User: The target is a bacteriocin biosynthesis cyclodehydratase domain-containing protein from Cutibacterium, or possibly one domain of it: MADDGTSYLLSGATLEEVRDLQLPPRILHSLTELGLVTRAAPWRIHVLGDGPGVPELAAALNSMDEVTATCRHHDVLESPTATLHRLRHRSRTPDLVVVVPRDLLGGRGLVQLARRHRIPTAVAWLGRSMAFLGPTNEPHRPRCQRCLDLALARRDLSWAQCATMLRSTPADAPALGALSLALLRRLEQDTWGTWWSWSRRGERSGTIPVHPLCHRCQVLSAGEHGEPLLHAMAA
The starting design is an 80-residue minibinder: SKLLKLLLLMFGGGYEMFNAADTGVERGKITEEQAQKVKDYPFEVLKDWDKMTDEEQDKAYDQFDKIRAQIKNGNLNEDF

A model of the two together, with the target as the first chain:
């Protein structure tokens, strides 16, 4: 049987099938423009949490052809860890787990556990006509949820106390729609180290700075810039 | 000290245990005294969270899950 990678590509191979060939980006771009390589499957998002709006967000995500969403709305006394372990053991980990906690400060424990299992995870918070999306937390990428939390605490020392009072409420359709689109853009544009918010007055976003007290992100940021690790630790 | 406690809750995931304790009292599963023990536990375990090994962090999460299940079942074992 002759190995003819060219004939396989000419048969309309999916992007996932072609990625194993590790083609140069210029060639991959050309093949995509010619219609010889197409995106194979929708983004897979799992929505998890004890906040109101979990199944509604999954439904909003599923209304978009680019996304297939599943969800688990768990009680505050139910362990979300079992769900996370199940997702790790599947042959296909979701592209993103979205944690929707009851309170703005919730979900951080689950984010830390998912990071160790290499499951990309972001925290989202829903109010009636408001939405927030935190960074995508991954073990190899700086600018994580902890960096954001520390930055906010530094700007307003009372912020953390105020945040414990921000309970989520059932979100209306505009807030759910805005968050679902923000999640799609997050995946398509790979804007992992950003925060995003929305209200009826519009959306805002920003890049999360690496925080000096977030050791993991300091190490990752030093390696990103080529700075020697020994030099950074000596300082 | 209130700020330090809040920061520990933010970084170690201990805030979920505060929610579980309060919910347990609200649902009549534990007493206020038991809830305070549940709320105190994260500060005993998580104060050096960033310095813990991955295995140590996993064990802490397993213990949190165990405590949460005991609250749900109304059979909290106070010997964490």
């Amino acid at each position: 049987m002759a190995d003819d990678g060219t004939s396989y590509l000419l048969s309309g191979a999916t992007l996932e099938e072609v990625r194993d060939l590790q083609l140069p980006p210029r060639i991959l771009h050309s093949l995509t423009e010619l219609g010889l390589v197409t995106r194979a499957a929708p983004w897979r998002i799992h929505v998890l949490g004890d906040g109101p709006g979990v199944p509604e967000l999954a439904a909003a995500l599923n209304s978009m052809d680019e996304v297939t969403a599943t969800c688990r709305h768990h009680d505050v006394l139910e362990s979300p860890t079992a769900t996370l372990h199940r997702l790790r053991h599947r042959s296909r980990t979701p592209d993103l787990v979205v944690v929707v906690p009851r309170d703005l400060l919730g979900g951080r424990g689950l984010v830390q556990l998912a990071r160790r299992h290499r499951i990309p995870t972001a925290v989202a918070w829903l109010g009636r006509s408001m939405a927030f999306l935190g960074p995508t937390n991954e073990p190899h990428r700086p600018r994580c949820q902890r960096c954001l939390d520390l930055a906010l605490a530094r700007r307003d020392l009372s912020w953390a106390q105020c945040a414990t009072m921000l309970r989520s409420t059932p979100a209306d359709a505009p807030a759910l729609g805005a968050l679902s689109l923000a999640l799609l853009r997050r995946l398509e544009q790979d804007t992992w180290g950003t925060w995003w918010s929305w209200s009826r007055r519009g959306e805002r976003s920003g890049t999360i700075p690496v925080h000096p007290l977030c050791h993991r992100c300091q190490v990752l940021s030093a390696g990103e810039h080529g700075e020697p690790l020994l030099h950074a630790m000596a300082a | 000290s209130k700020l330090l406690k809040l920061l520990l809750l933010m970084f170690g995931g201990g805030y979920e245990m505060f929610n579980a304790a309060d919910t347990g009292v609200e649902r009549g599963k534990i007493t206020e005294e038991q809830a305070q023990k549940v709320k105190d536990y994260p500060f005993e375990v998580l104060k050096d969270w960033d310095k813990m090994t991955d295995e140590e962090q996993d064990k802490a999460y397993d213990q949190f899950d165990k405590i949460r299940a005991q609250i749900k079942n109304g059979n909290l074992n106070e010997d964490f």
How does it sit?

Reply: The binder's first helix lays Leu6, Met10 and Phe11 against a patch including target Leu105, Leu150 and Ala160. From its second helix, Tyr15 and Glu16 hydrogen-bond to target Asp103 and Gly107, and Arg27 pairs with target Asp75. Its fourth helix runs from target Arg116 past Leu113 to Leu77. All structures and binding effects here are computed estimates that experiments would have to confirm.

User: Tell me what Glu16→Lys does to affinity for the target.

Reply: It sharply lowers predicted affinity. Glu16 accepts a hydrogen bond from the backbone of target Gly107, which a lysine side chain cannot do. That may be why the variant cannot be placed reliably.

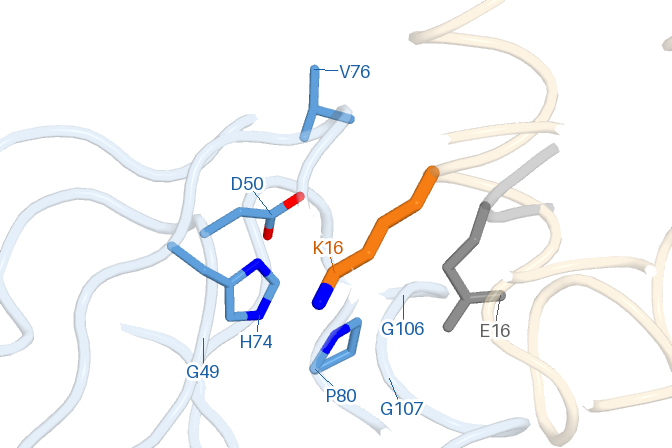
Glu16→Lys overlaid on the parent's pose near target Gly106 and Gly107, with the old side chain gray, the new one orange and target residues blue. Throughout, dashed lines are the polar contacts of just the one model drawn; some don't hold up in repeat predictions, and the text doesn't count them.

User: Identify the impact of Tyr61→Gln on binding strength.

Reply: Predicted strength drops steeply. Tyr61, in the fourth helix, lies against target Gly109, Gln112 and Leu113. Glutamine probably covers that surface less well than a flat ring, though the variant's position is too uncertain to tell.

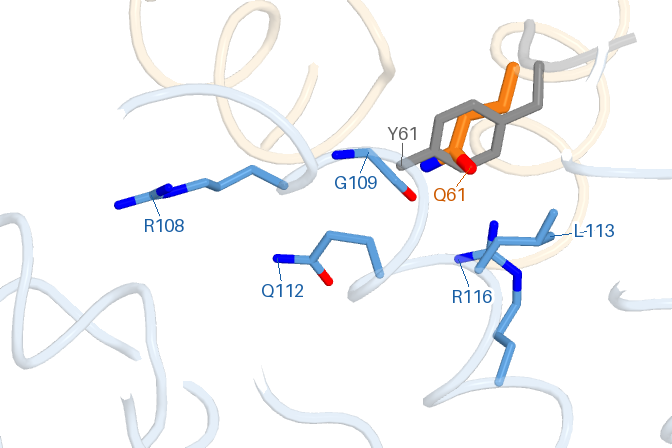
Tyr61→Gln overlaid on the parent's pose beside target Gly109, Gln112 and Leu113.

User: Would Leu6→Phe/Tyr61→Phe be a stronger or weaker candidate?

Reply: Much weaker, the predictions suggest, with no dependable binding arrangement. A ring replacing Leu6 might crowd target Ala160 and Gln161, while Phe61 keeps tyrosine's ring but lacks its hydroxyl. Either could be responsible.

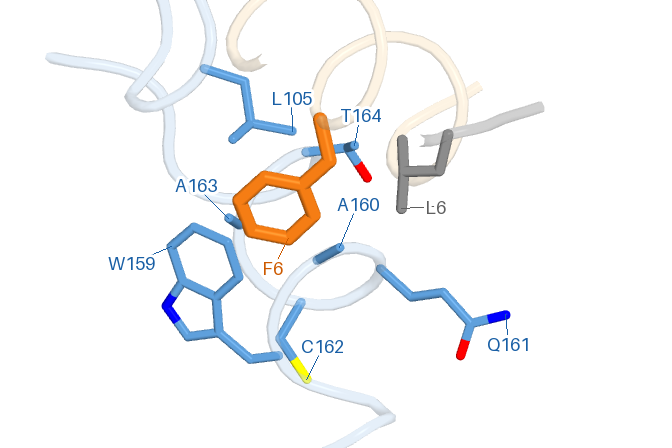
Leu6→Phe overlaid on the parent's pose near target Ala160 and Gln161.

User: Is Met10→Phe/Thr23→Val/Lys72→Arg predicted to improve on the parent?

Reply: Yes, a predicted improvement, and it becomes the parent. Met10 rests against target Leu105 and Asp149, whereas Phe10 hydrogen-bonds through its backbone to target Arg146. Val23 keeps threonine's contacts with target Val76 and Leu77, and being nonpolar may suit them better. Arg72 stays against Leu77 and adds a hydrogen bond to its backbone. This step cannot apportion the credit.

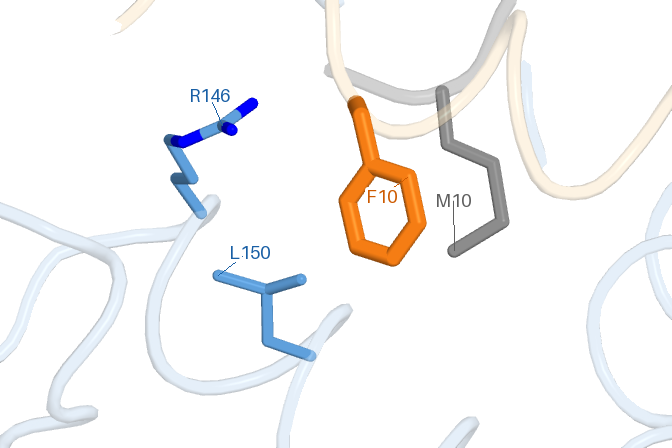
Met10→Phe near target Arg146 and Leu150, with the old binder overlaid on the new pose.

User: Is binding better after Gly13→Asn/Asn19→Gln/Asp54→Glu, or not?

Reply: Not better; predicted binding is about unchanged, so the parent stays. Like the glycine, Asn13 only brushes the target near Gly109. Gln19 remains against target Val76 and adds a hydrogen bond to target Asp103. However, Asp54's salt bridge to target Arg216 in this parent gives way to Glu54 grazing target Arg116. Gains and losses may cancel.

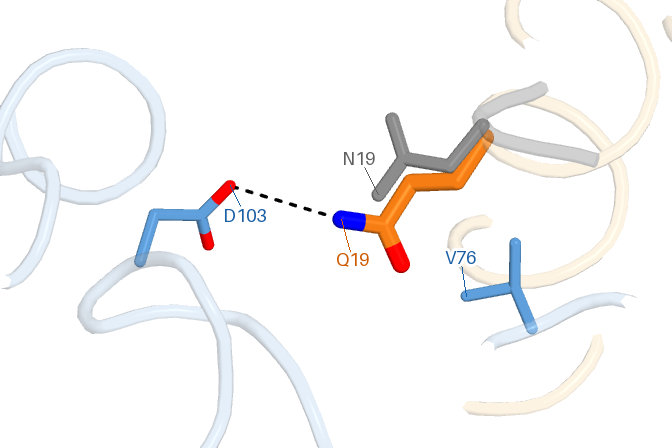
Asn19→Gln beside target Val76 and Asp103.

User: If you tried Arg72→Leu, what would you anticipate?

Reply: A decline in predicted binding. Leucine still touches target Leu77, but its side chain cannot make arginine's hydrogen bond to that residue's backbone. This suggests the bond matters, and the parent keeps Arg72.

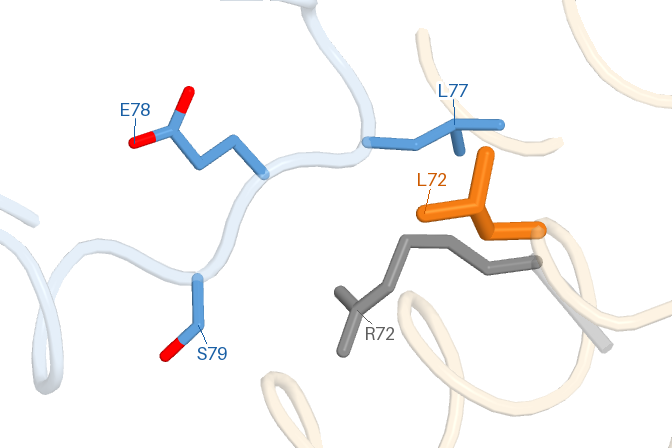
Arg72→Leu near target Leu77, Glu78 and Ser79.

User: What does Glu16→Asp do to affinity?

Reply: It raises predicted affinity, and Asp16 is carried forward. In this parent, Glu16 hydrogen-bonds to the backbone of target Gly107, Arg108 and Gly109. Aspartate keeps those bonds and also nestles against Gly107. Backbone NH groups near the start of a helix suit a carboxylate, and the shorter side chain probably presents one more snugly, with less flexibility to lose.

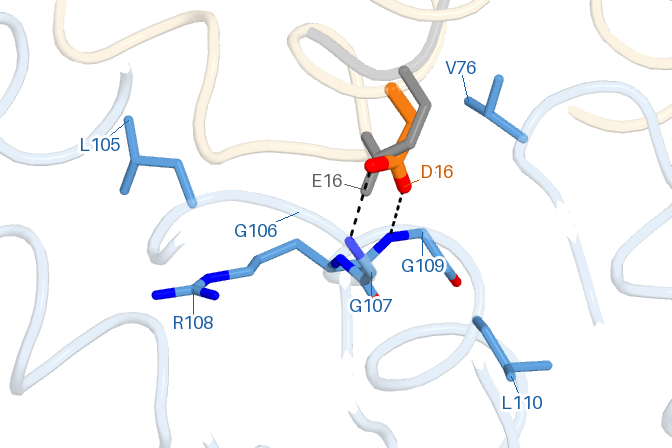
Glu16→Asp beside target Gly107, Arg108 and Gly109.

User: What is the impact of Asp16→Gln/Asn19→Phe/Asp58→Tyr on binding strength?

Reply: Predicted strength falls greatly, and the binder's placement becomes uncertain. Gln16 removes the charge facing the target backbone at Gly107 to Gly109, Phe19 adds bulk where asparagine meets target Val76, and Tyr58 cannot form aspartate's salt bridge with target Arg116. The result fits a preference for an acid at binder position 16 without isolating it.

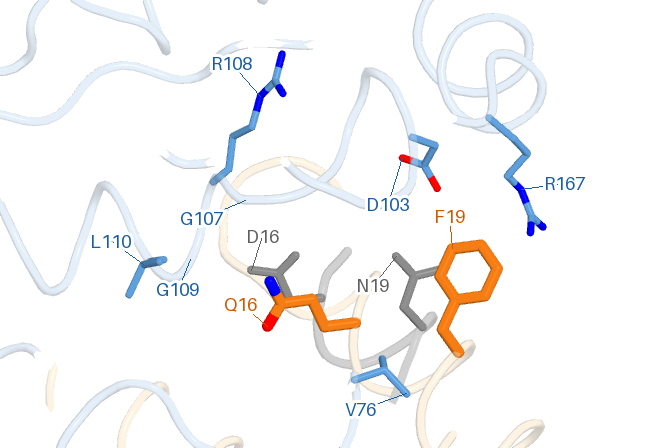
Asp16→Gln/Asn19→Phe near target Val76, Asp103 and Gly107 to Gly109.

User: Would Met52→Tyr/Asp54→Glu be stronger or weaker?

Reply: Stronger, by prediction, and it becomes the parent. Binder position 52, in a loop, makes no lasting target contact with either side chain. Asp54, now salt-bridged to target Arg116, becomes a glutamate that lies against that arginine and hydrogen-bonds to it through the binder's backbone. Binder Phe11 also gains contacts with target Leu105, Asp149 and Ala153. The effect may be indirect, and since Glu54 also appears in the earlier neutral step, neither mutation earns sole credit.

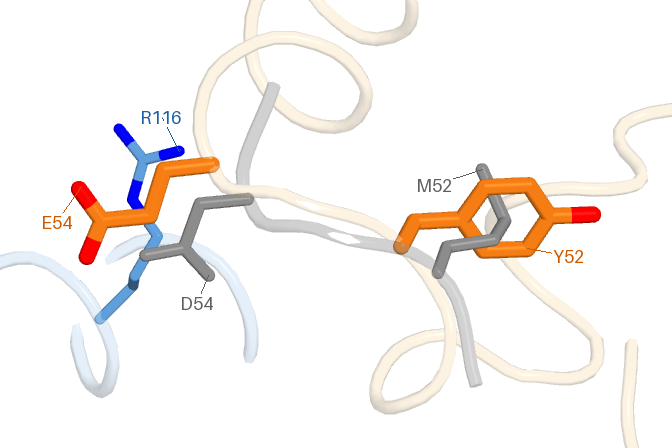
Met52→Tyr/Asp54→Glu with target Arg116.

User: Is Leu8→Pro/Val23→Thr/Tyr61→Asn predicted to be an improvement?

Reply: No, a predicted step backward. Pro8 loses leucine's light contact with target Leu150 and Leu213 and may distort the first helix. Thr23 keeps valine's contacts and adds a hydrogen bond to target Arg102. In this parent, Tyr61 covers target Pro80, Gly109 and Leu113 and hydrogen-bonds to Gly109's backbone, whereas Asn61 merely skims Gln112 and Leu113. That loss is a plausible cause, though not an isolated one.

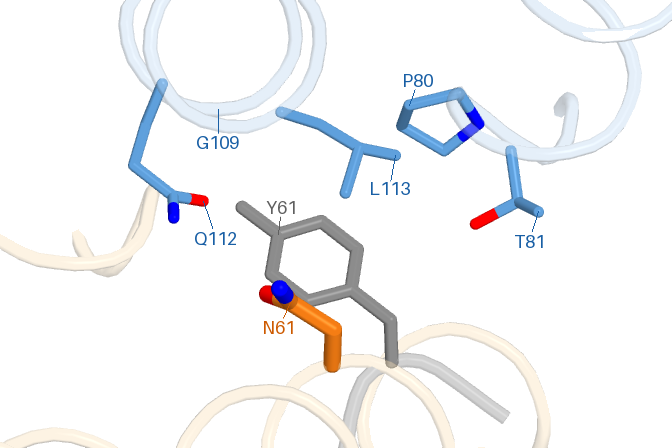
Tyr61→Asn near target Pro80, Gly109, Gln112 and Leu113.

User: Is binding better after Glu54→Met?

Reply: No, it is predicted to be far worse. Methionine still lies against target Arg116, but the backbone hydrogen bond disappears, and binder Phe11 loses touch with target Leu105, Asp149 and Leu150. Methionine has the same backbone as glutamate, so perhaps the negative charge helps hold this helix in position beside the arginine.

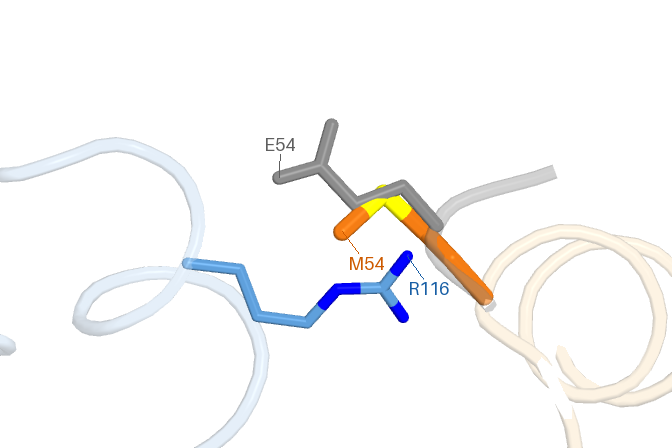
Glu54→Met beside target Arg116.

User: What would you anticipate from Tyr15→Trp/Gln57→Asp/Asp65→Arg?

Reply: A large predicted decline, with no trustworthy placement. Tyr15 hydrogen-bonds to target Asp103 and fits against Leu105, Gly106 and Thr164, where tryptophan may be too bulky. Arg65 replaces a short acid bonded to target Ser79 with a long, positive side chain. Gln57 only grazes target Arg116, so its mutation is the less obvious suspect, but the effects cannot be separated.

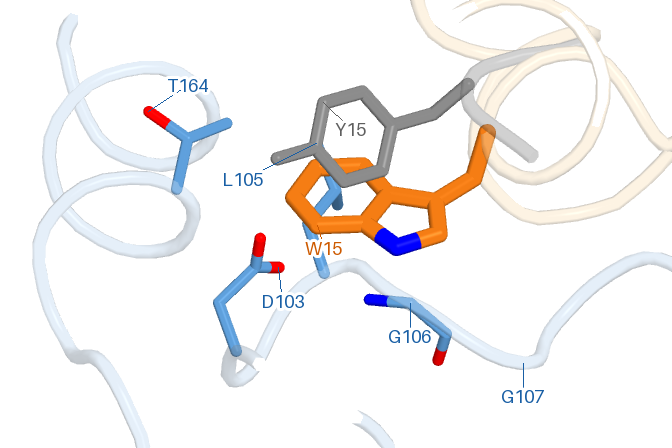
Tyr15→Trp overlaid on the parent's pose near target Asp103, Leu105 and Thr164.

User: Tell me what Ala20→Leu does to affinity.

Reply: It lowers predicted affinity. Ala20, in the second helix, touches target Val76, and leucine reaches Leu77 as well. But binder Tyr61, Asp65 and Ile71 lose close contact with target Gly109, Ser79 and Leu77, respectively. The extra bulk seems to nudge the fourth helix out of place.

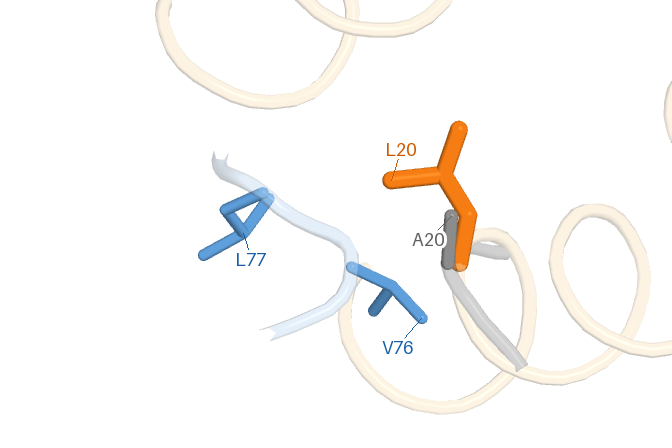
Ala20→Leu beside target Val76 and Leu77.

User: Identify the impact of Leu8→Val/Glu54→Pro.

Reply: Predicted binding strength decreases markedly. Val8 loses leucine's faint target contacts, and Pro54 no longer engages target Arg116. Binder Gly12 also loses its backbone hydrogen bond to target Gln112. Proline removes the charge and restricts the backbone, which could explain much of this, though valine may contribute.

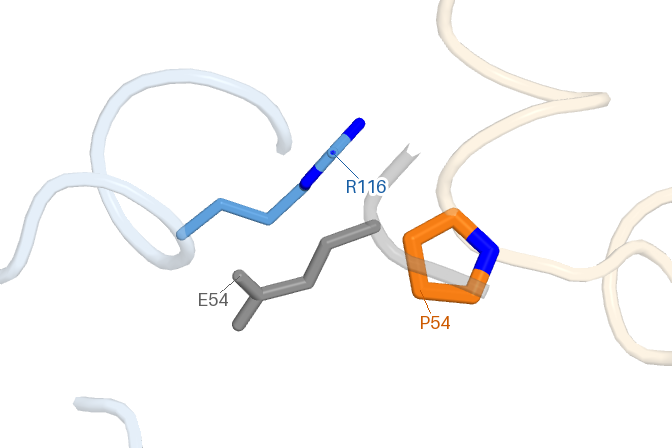
Glu54→Pro beside target Arg116.

User: Would Arg27→Lys/Glu54→Arg/Ile71→Arg be a stronger or weaker candidate?

Reply: Far weaker in the predictions, which settle on no reliable arrangement. Arg54 would probably repel target Arg116, and Arg71 puts a charge where isoleucine meets target Leu77. Lys27 stays positive but may not reproduce arginine's salt bridge to target Asp75 and contact with Leu77. Any of these could contribute.

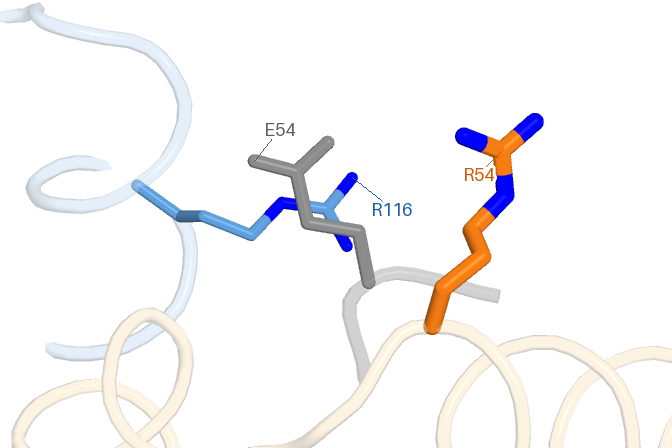
Glu54→Arg overlaid on the parent's pose beside target Arg116.

User: Which design comes out best?

Reply: The one carrying Met10→Phe/Glu16→Asp/Thr23→Val/Met52→Tyr/Asp54→Glu/Lys72→Arg. It is predicted to bind far better than the start, with a confidently modelled interface.
Its sequence is: SKLLKLLLLFFGGGYDMFNAADVGVERGKITEEQAQKVKDYPFEVLKDWDKYTEEEQDKAYDQFDKIRAQIRNGNLNEDF

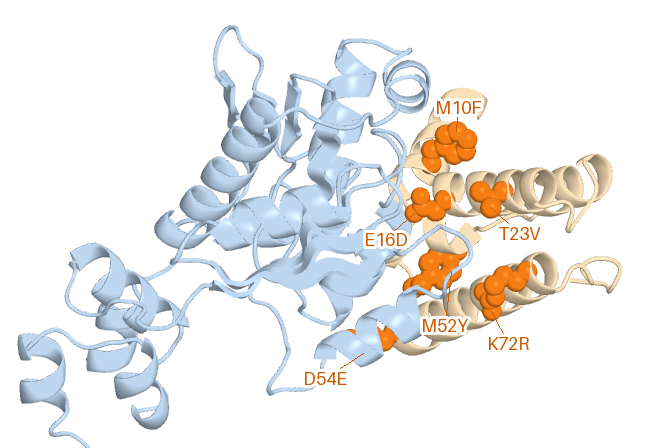
The final complex, with the target pale blue, the binder pale orange and side chains that differ from the start as orange spheres.

User: What does this target want from a binder?

Reply: The predictions favor an acid at binder position 16, preferably aspartate, facing the target backbone at Gly107 to Gly109. They also favor Glu54 beside target Arg116, Tyr61 across target Gly109 and Leu113, and Arg72 bonding to the backbone of target Leu77. Single mutations support each choice.

Less directly, they support Phe10 and Phe11 on the target's Leu105 patch, Tyr15 at target Asp103, and nonpolar Val23 and Ile71 against target Leu77. Binder Arg27, Asp58 and Asp65 supply polar partners for target Asp75, Arg116 and Ser79.

They disfavor removing or reversing the negative charge at binder positions 16 and 54, replacing Tyr61 with an amide, trading Arg72 for leucine, or crowding the small site at Ala20. Helical prolines also look risky, though they appear only alongside other mutations.